Engineer: How does a nanobody grip a site where exposed strands mix hydrophobic side chains with charged ones, beside a proline-rich loop? That is the problem posed by an arrestin-like N-terminal domain-containing protein from Euzebya.

The target sequence is MIVLETDRRVAVVGDVVRARASWQHDKAPKEVRVELRWYTEGRGTRNRGVVDRVVHTADAGPIPPVFEAVLTVPREGPVTYDGSMIRIRWEVHATVDVAWARDPDQSVPLVVRPGVAEDG

The starting nanobody is QVQLVESGGGLVQPGGSLRLSCAASGFTSGIRPMSWVRQAPGEGFEWVSSIFTDGSVVDGDSAKGRFTTSRDDAKNTLYLQMSNLQPEDTGVYYCATLVYDDSRRASVSWGQGTQVTVSS

The two are predicted to dock like this:
């Protein structure tokens, strides 16, 4: 079970998105990853990209069951798009990587908009 | 180098209270998630609670209703107010925090712990 939360569901290119995750699992994780991703839906070739990632590795002992990440929406690249043939969707995705078991994961959707002029 | 120093442990009678502190120093950037973790003699580690950068707290089962976690951001000090202590709360209580490096990786830094003993 992962609880994943973000400080915003809508971001403009160049914004940061703050994410926090907590989880419960019988096994201590080897690694926890929080990623900012986009992917296409609809007809044709499916595309995806990971535009930012923060990783927490259990190098010096067990990982406490909480994680925070600050993820940056790039100034260039796709934005959320809702066309008739293809859609572009964004998410923040958390994975808790445990040994010898299926990795729990969770996503929170994000809407990414193009930037606007900075006049005040 | 991040340093964590726990204090406030001791011997109390069942039903008693203690307030633990964890002084943190050596942070190279901002406040980060911090956790209380305990270990009973001969047992594994048990997560007690965590506090996110924004002050939101997530409690483990052992903490719900009895322990209150807080942080003084100006002093980088984590607190655990424990009440209605029982013998099963006996153990070493550790403070842990995430430490971020330049490569967007996080690891856990641990203190040396403070002993809590609950007995008649």
């Amino acid at each position: 079970m992962i609880v994943l939360e973000t400080d915003r569901r809508v971001a403009v290119v160049g914004d940061v998105v703050r994410a926090r995750a907590s989880w419960q699992h019988d096994k201590a994780p080897k690694e926890v990853r929080v990623e900012l991703r986009w992917y296409t839906e609809g007809r044709g070739t499916r595309n995806r990209g990971v535009v930012d990632r923060v990783v927490h590795t259990a190098d010096a002992g067990p990982i406490p069951p909480v994680f925070e990440a600050v993820l940056t929406v790039p100034r260039e690249g796709p934005v959320t798009y809702d066309g008739s043939m293809i859609r572009i969707r964004w998410e923040v995705h958390a994975t808790v990587d445990v040994a010898w078991a299926r990795d729990p994961d969770q996503s929170v959707p994000l809407v990414v908009r193009p930037g606007v002029a900075e006049d005040g | 180098q991040v340093q964590l120093v726990e204090s406030g442990g001791g011997l109390v009678q069942p039903g008693g209270s203690l307030r633990l502190s964890c002084a943190a120093s050596g942070f190279t950037s901002g406040i980060r998630p911090m956790s209380w973790v305990r270990q009973a003699p001969g047992e594994g580690f048990e997560w007690v609670s965590s506090i996110f950068t924004d002050g939101s707290v997530v409690d483990g089962d052992s903490a719900k209703g009895r322990f209150t976690t807080s942080r003084d951001d100006a002093k980088n000090t984590l607190y655990l107010q424990m009440s209605n202590l029982q013998p099963e709360d006996t153990g070493v209580y550790y403070c842990a925090t995430l430490v971020y490096d330049d490569s967007r990786r996080a690891s856990v830094s641990w203190g040396q712990g403070t002993q809590v003993t609950v007995s008649s």

Analyst: These outcomes and structures all come from prediction rather than measurement. Numbering runs sequentially along each chain, with no antibody scheme. Initially, the binder's CDR3 pairs with the target's backbone at Val55 and Thr57, CDR2 meets target Arg20, Val66 and Glu68, and framework aromatics cover target Pro62 and Pro65.

Engineer: What happens with glycine in place of both Arg104 and Ala106 in the binder's CDR3?

Analyst: That is predicted to impair binding severely. Both residues make backbone hydrogen bonds to the target strand, and Arg104 forms a salt bridge with target Asp52. The candidate has no reliable placement. Glycine can still make backbone bonds, so added flexibility and lost side chains are the likelier causes.

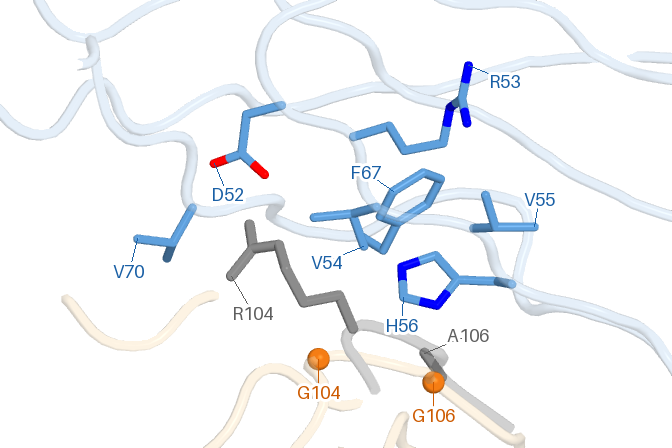
Glycine in place of Arg104 and Ala106, with old side chains gray, new residues orange, and target residues, including Asp52 and Val55, blue. In every panel, a dashed line is a polar contact in that particular model; a bond that most other predictions lack is treated as absent in the text.

Engineer: And glutamate in place of Tyr100, with threonine in place of Val108?

Analyst: This candidate comes out ahead in the prediction and becomes the parent sequence. In CDR3, Val108 rests against target His56 and Pro64, whereas the similarly sized threonine hydrogen-bonds to that histidine. Glu100 only grazes target Val54 and loses tyrosine's bond to the backbone of target Glu68. Binder Arg105 also loses its bond to target Thr57. The new bond may outweigh these losses, but neither change is isolated.

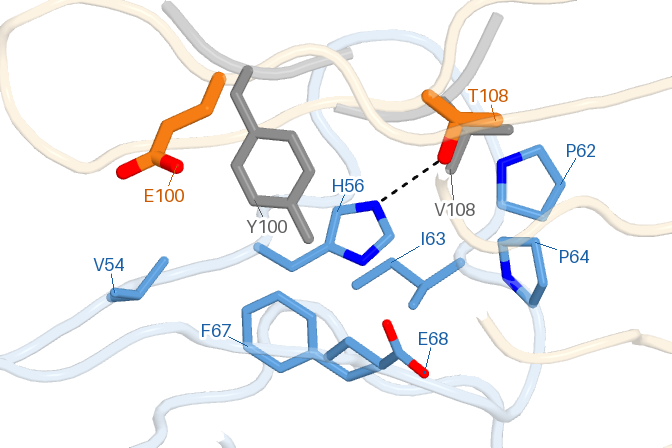
Threonine in place of Val108 and glutamate in place of Tyr100, with target Val54, His56 and Glu68.

Engineer: What about leucine in place of Pro33 and phenylalanine in place of Leu98?

Analyst: The modelled interface improves, and both changes carry forward. In CDR1, Pro33 touches only target Glu68, while leucine spans target Val66, Phe67 and Glu68. In CDR3, Phe98 keeps target His56 and Phe67 and adds Glu68. Binder Ile31 also settles against target Glu68, Ala69 and Val70. Broader coverage of this strand plausibly explains the gain.

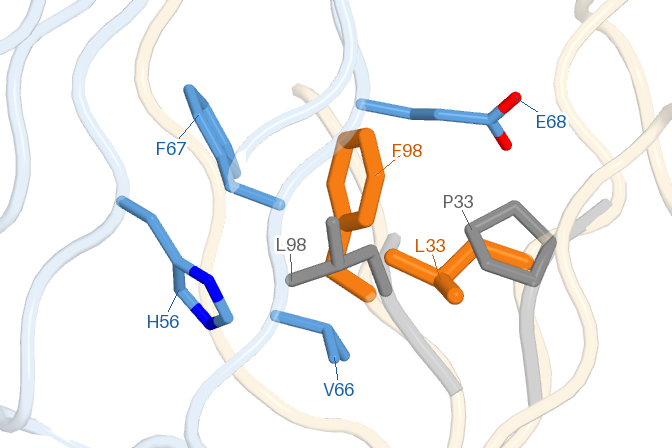
Phenylalanine in place of Leu98 and leucine in place of Pro33, with target His56, Val66, Phe67 and Glu68.

Engineer: In CDR2, how does asparagine in place of Asp54 fare with phenylalanine in place of Val58?

Analyst: The pair is expected to reduce affinity sharply. Asp54 has a salt bridge to target Arg20, while Val58 has no consistent partner. The candidate cannot be placed with confidence, so contacts do not show whether lost charge or added bulk matters more.

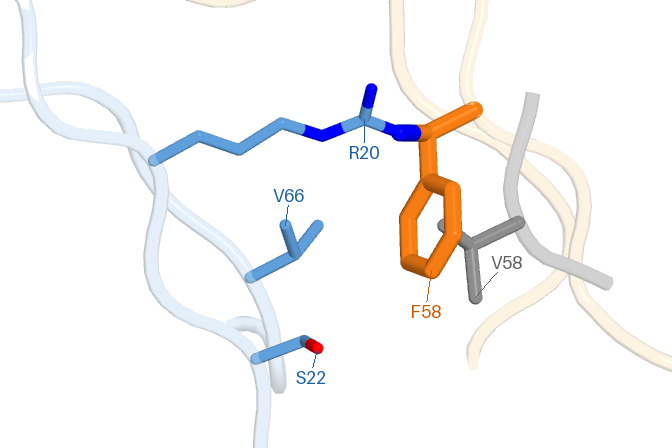
Phenylalanine in place of Val58, with target Arg20, Ser22 and Val66.

Engineer: Suppose asparagine in place of Asp54 comes with leucine in place of Phe98.

Analyst: That is predicted to improve binding, making it the parent sequence. Asn54 lies against target Arg20 without the salt bridge, and Leu98 keeps the ring's partners. Binder Ala106 gains contact with target Phe67, but hydrogen bonds to target Arg20, Thr57 and Pro62 disappear. The contacts do not readily explain the gain, though the outcome casts suspicion on Phe58 in the previous candidate.

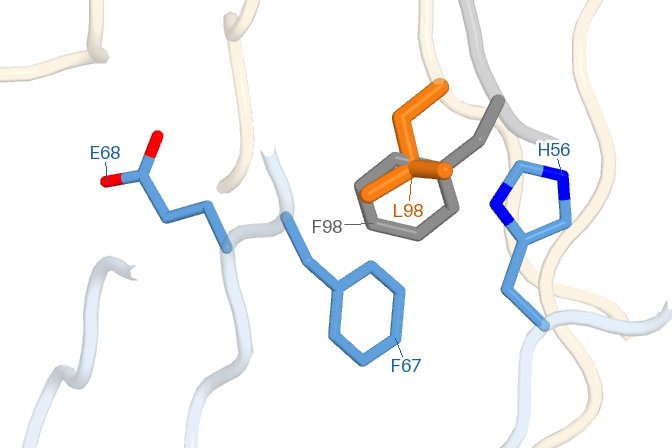
Leucine in place of Phe98, with target His56, Phe67 and Glu68.

Engineer: What follows from alanine in place of Leu33 and phenylalanine in place of Val58?

Analyst: The modelled interface deteriorates greatly. Alanine gives up leucine's reach along the strand and merely brushes target Glu68. The binder shifts, position 58 trades target Ser22 for Asp7 and Arg20, and binder Ile31 loses target Glu68 and Ala69. Extra framework contacts apparently do not compensate.

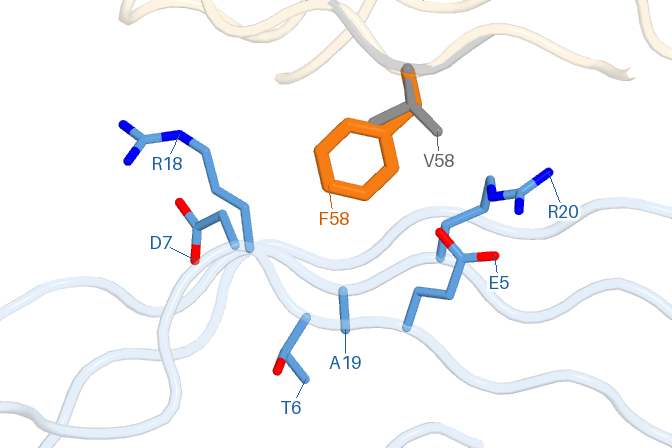
Phenylalanine in place of Val58, with target Asp7 and Arg20 and the old binder overlaid on the new pose.

Engineer: And valine in place of Ser56, again with phenylalanine in place of Val58?

Analyst: It comes out far behind in the prediction. Valine loses serine's faint contact with target Arg20. Phe58 keeps target Ser22 and adds Val66, but binder Ser35 leaves target Pro64 and binder Leu98 leaves target Glu68. Every Phe58 candidate so far fares badly, suggesting that the ring disturbs the binder's seating.

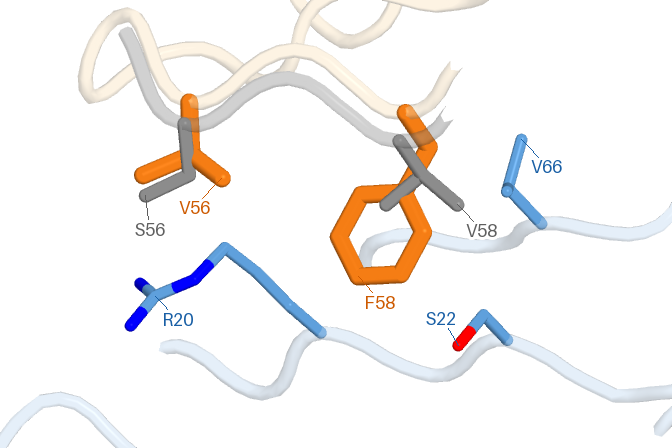
Phenylalanine in place of Val58 and valine in place of Ser56, with target Arg20, Ser22 and Val66.

Engineer: How about alanine in place of Leu33 with tryptophan in place of Phe52?

Analyst: This is expected to reduce affinity greatly. Ala33 again only skims target Glu68, and binder Ile31 loses contacts. In CDR2, Phe52 lies across target Arg20, Val66 and Glu68, whereas the larger tryptophan meets target Arg18, Ala19 and Glu68. Both positions thus abandon target Val66, which may cost hydrophobic burial.

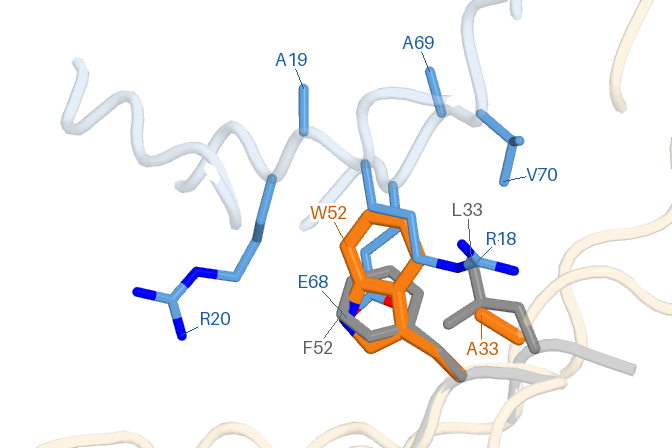
Tryptophan in place of Phe52 and alanine in place of Leu33, with target Arg18, Arg20 and Glu68 and the old binder overlaid on the new pose.

Engineer: What if alanine in place of Leu33 accompanies lysine in place of Thr108?

Analyst: The candidate falls far behind in the prediction, with no dependable binding orientation. Alanine probably covers less of the strand, and lysine may be too long to reproduce threonine's bond to target His56.

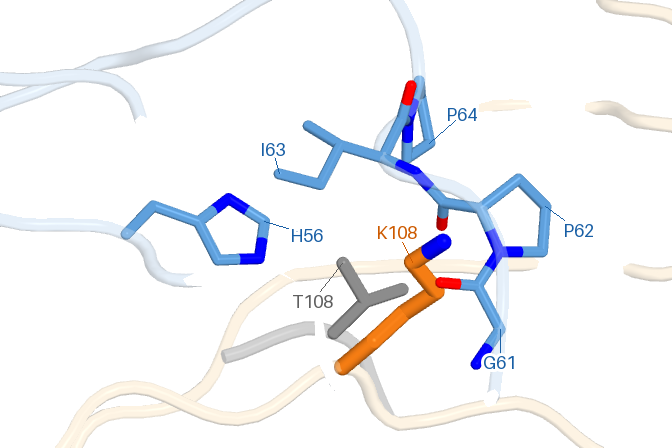
Lysine in place of Thr108, overlaid on the parent's pose, with target His56, Pro62 and Pro64.

Engineer: What do leucine in place of Ile31 and valine in place of Leu98 do?

Analyst: They are predicted to impair binding. Leu31 holds none of isoleucine's contacts with target Glu68, Ala69 and Val70. The shorter Val98 keeps target His56 and Phe67 but misses Glu68. Hydrogen bonds appear to target Thr57 and Ala60, yet side-chain shape and reach seem to matter more.

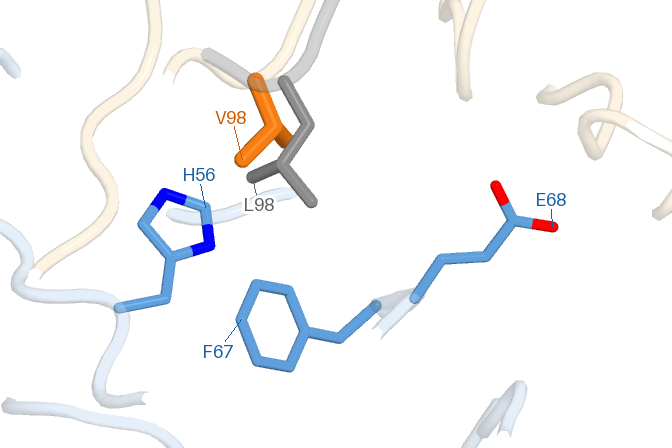
Valine in place of Leu98, with target His56, Phe67 and Glu68.

Engineer: And aspartate in place of Leu98, with serine in place of Thr108?

Analyst: That pair is expected to reduce affinity steeply, and no trustworthy complex emerges. Aspartate would put a negative charge where leucine meets target Phe67 and the acidic Glu68, a likely mismatch. Serine retains a hydroxyl for target His56, but its own effect is unresolved.

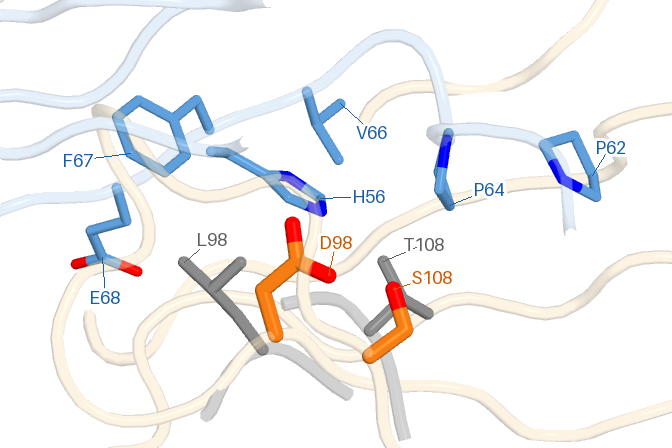
Aspartate in place of Leu98 and serine in place of Thr108, overlaid on the parent's pose, with target His56, Phe67 and Glu68.

Engineer: How does phenylalanine in place of Leu33 fare with valine in place of Thr108?

Analyst: The modelled interface deteriorates severely, leaving the binder's position uncertain. A rigid ring may crowd the strand where leucine meets target Val66 through Glu68. Valine, although accommodated in the starting design, has no hydroxyl to bond with target His56.

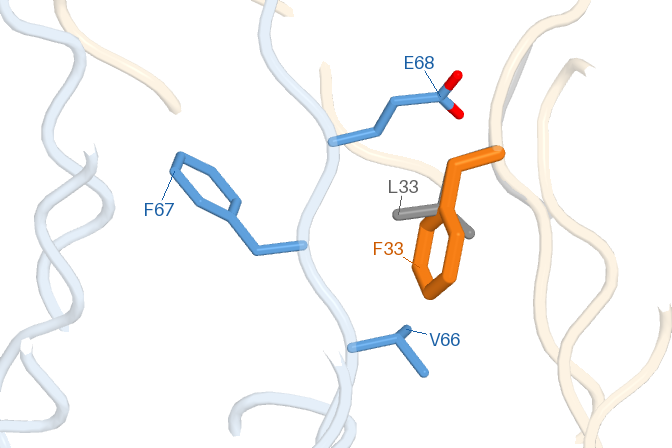
Phenylalanine in place of Leu33, overlaid on the parent's pose, with target Val66, Phe67 and Glu68.

Engineer: What about aspartate in place of Asn54 and tyrosine in place of Thr108?

Analyst: This comes out behind in the prediction. The salt bridge to target Arg20 returns, while Tyr108 leans on target His56 and Pro64 without threonine's hydrogen bond. Binder Leu98 also loses target Glu68. Restoring a charge pair seems insufficient to offset those losses.

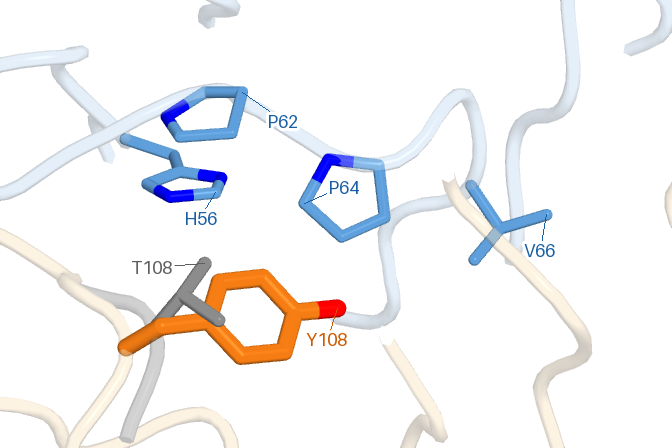
Tyrosine in place of Thr108, with target His56, Pro62, Pro64 and Val66.

Engineer: Consider proline in place of Leu33 with isoleucine in place of Thr108.

Analyst: Together they are predicted to impair binding heavily, and the new contacts cannot be assigned. Proline covers less of the strand in earlier designs, and isoleucine's side chain cannot hydrogen-bond to target His56, so both may contribute.

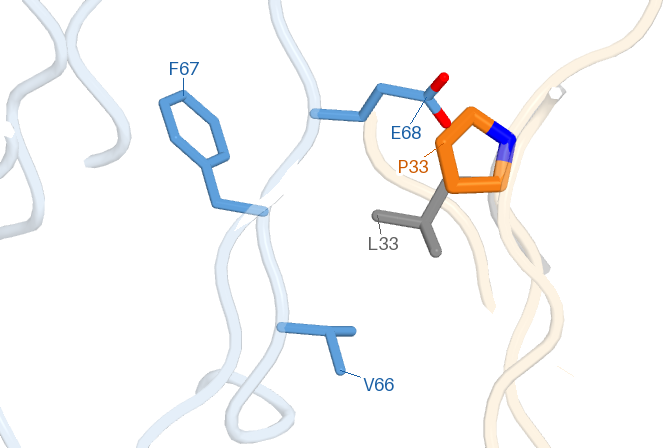
Proline in place of Leu33, overlaid on the parent's pose, with target Val66, Phe67 and Glu68.

Engineer: And alanine in place of Leu33 with tyrosine in place of Thr108?

Analyst: The modelled interface deteriorates sharply. Ala33 has no lasting contact with the strand, and binder Ile31 and Ser35 lose partners. Tyr108 touches target His56 and Pro64, bonding to the backbone of target Val66 instead of the histidine. The drop exceeds that of the other Tyr108 candidate, which implicates alanine, although position 54 also differs.

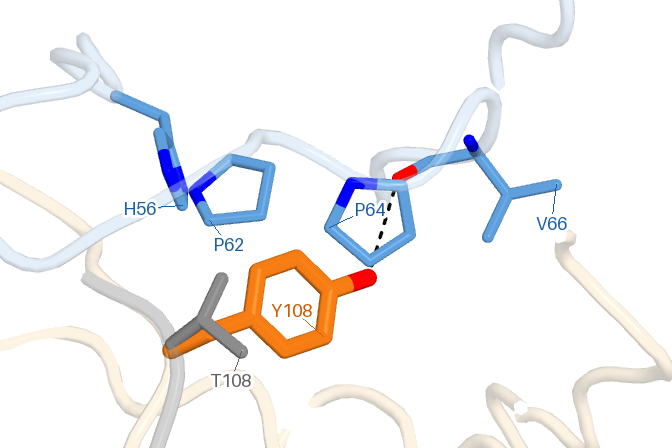
Tyrosine in place of Thr108, with target His56, Pro64 and Val66.

Engineer: What happens with asparagine in place of Ser35 and glycine in place of Ser107?

Analyst: They are expected to reduce affinity greatly. Ser35 in CDR1 sits against target Pro64, while Ser107 in CDR3 lightly brushes target His56 and Asp59. With no credible arrangement for the candidate, crowding at the proline and a looser CDR3 are only possibilities.

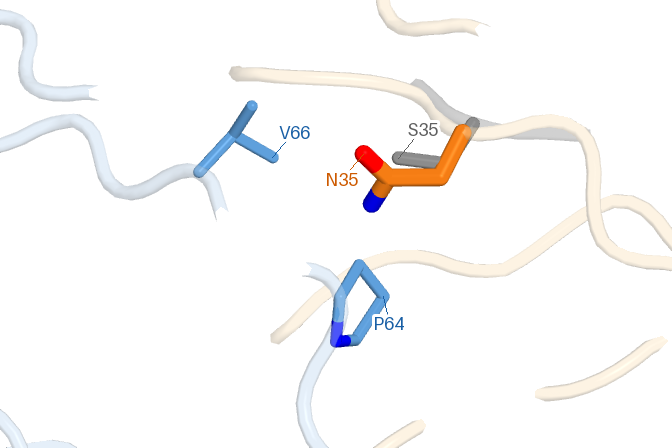
Asparagine in place of Ser35, overlaid on the parent's pose, with target Pro64 and Val66.

Engineer: How about arginine in place of Ser50 and tryptophan in place of Phe52?

Analyst: That candidate comes out far behind in the prediction and lacks a convincing docked structure. Both original CDR2 residues touch target Val66. Larger replacements may overfill that space, and arginine adds positive charge to a loop facing target Arg20.

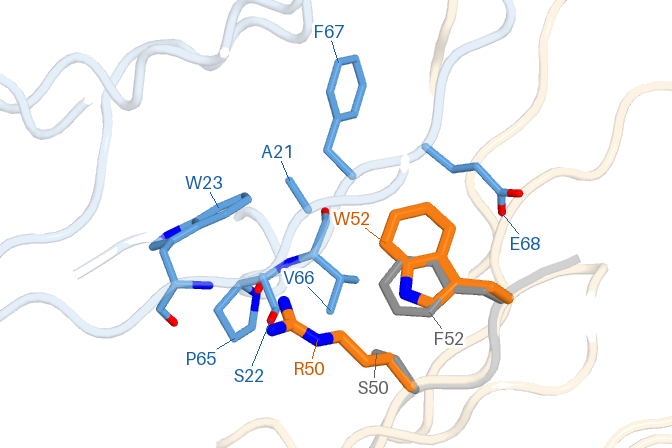
Tryptophan in place of Phe52 and arginine in place of Ser50, overlaid on the parent's pose, with target Ser22, Val66 and Glu68.

Engineer: Which design is best overall?

Analyst: The one with leucine in place of Pro33, asparagine in place of Asp54, glutamate in place of Tyr100 and threonine in place of Val108. It comes out far ahead of the start in the prediction, with a confidently modelled interface.

Its sequence is QVQLVESGGGLVQPGGSLRLSCAASGFTSGIRLMSWVRQAPGEGFEWVSSIFTNGSVVDGDSAKGRFTTSRDDAKNTLYLQMSNLQPEDTGVYYCATLVEDDSRRASTSWGQGTQVTVSS

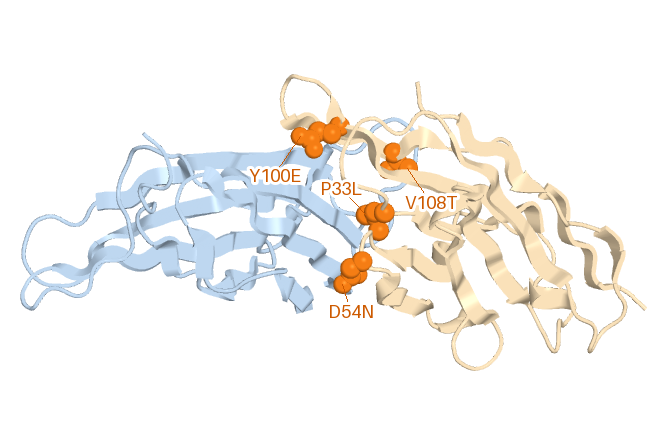
The final complex, with the target pale blue, the binder pale orange and side chains that differ from the start as orange spheres.

Engineer: What does this target want from a binder?

Analyst: The predictions favor medium-sized aliphatic side chains along target Val66 to Val70, supplied by binder Ile31, Leu33 and Leu98, with Phe52 alongside. They favor threonine at binder position 108, bonding to target His56, and accept neutral Asn54 beside target Arg20. The best design also keeps binder Arg104 and Ala106 paired with the backbone of target Val55, Arg104 bridging to target Asp52, and binder Thr53 bonding to target Glu68. Its Phe45, Trp47 and Trp110 cover the target's loop prolines.

Because the changes come in pairs, individual blame is inferred. Still, in the binder the predictions argue against shrinking or enlarging Leu33, adding bulk at positions 35, 50, 52 or 58, shortening or charging Leu98, and introducing glycine into the strand-pairing stretch of CDR3.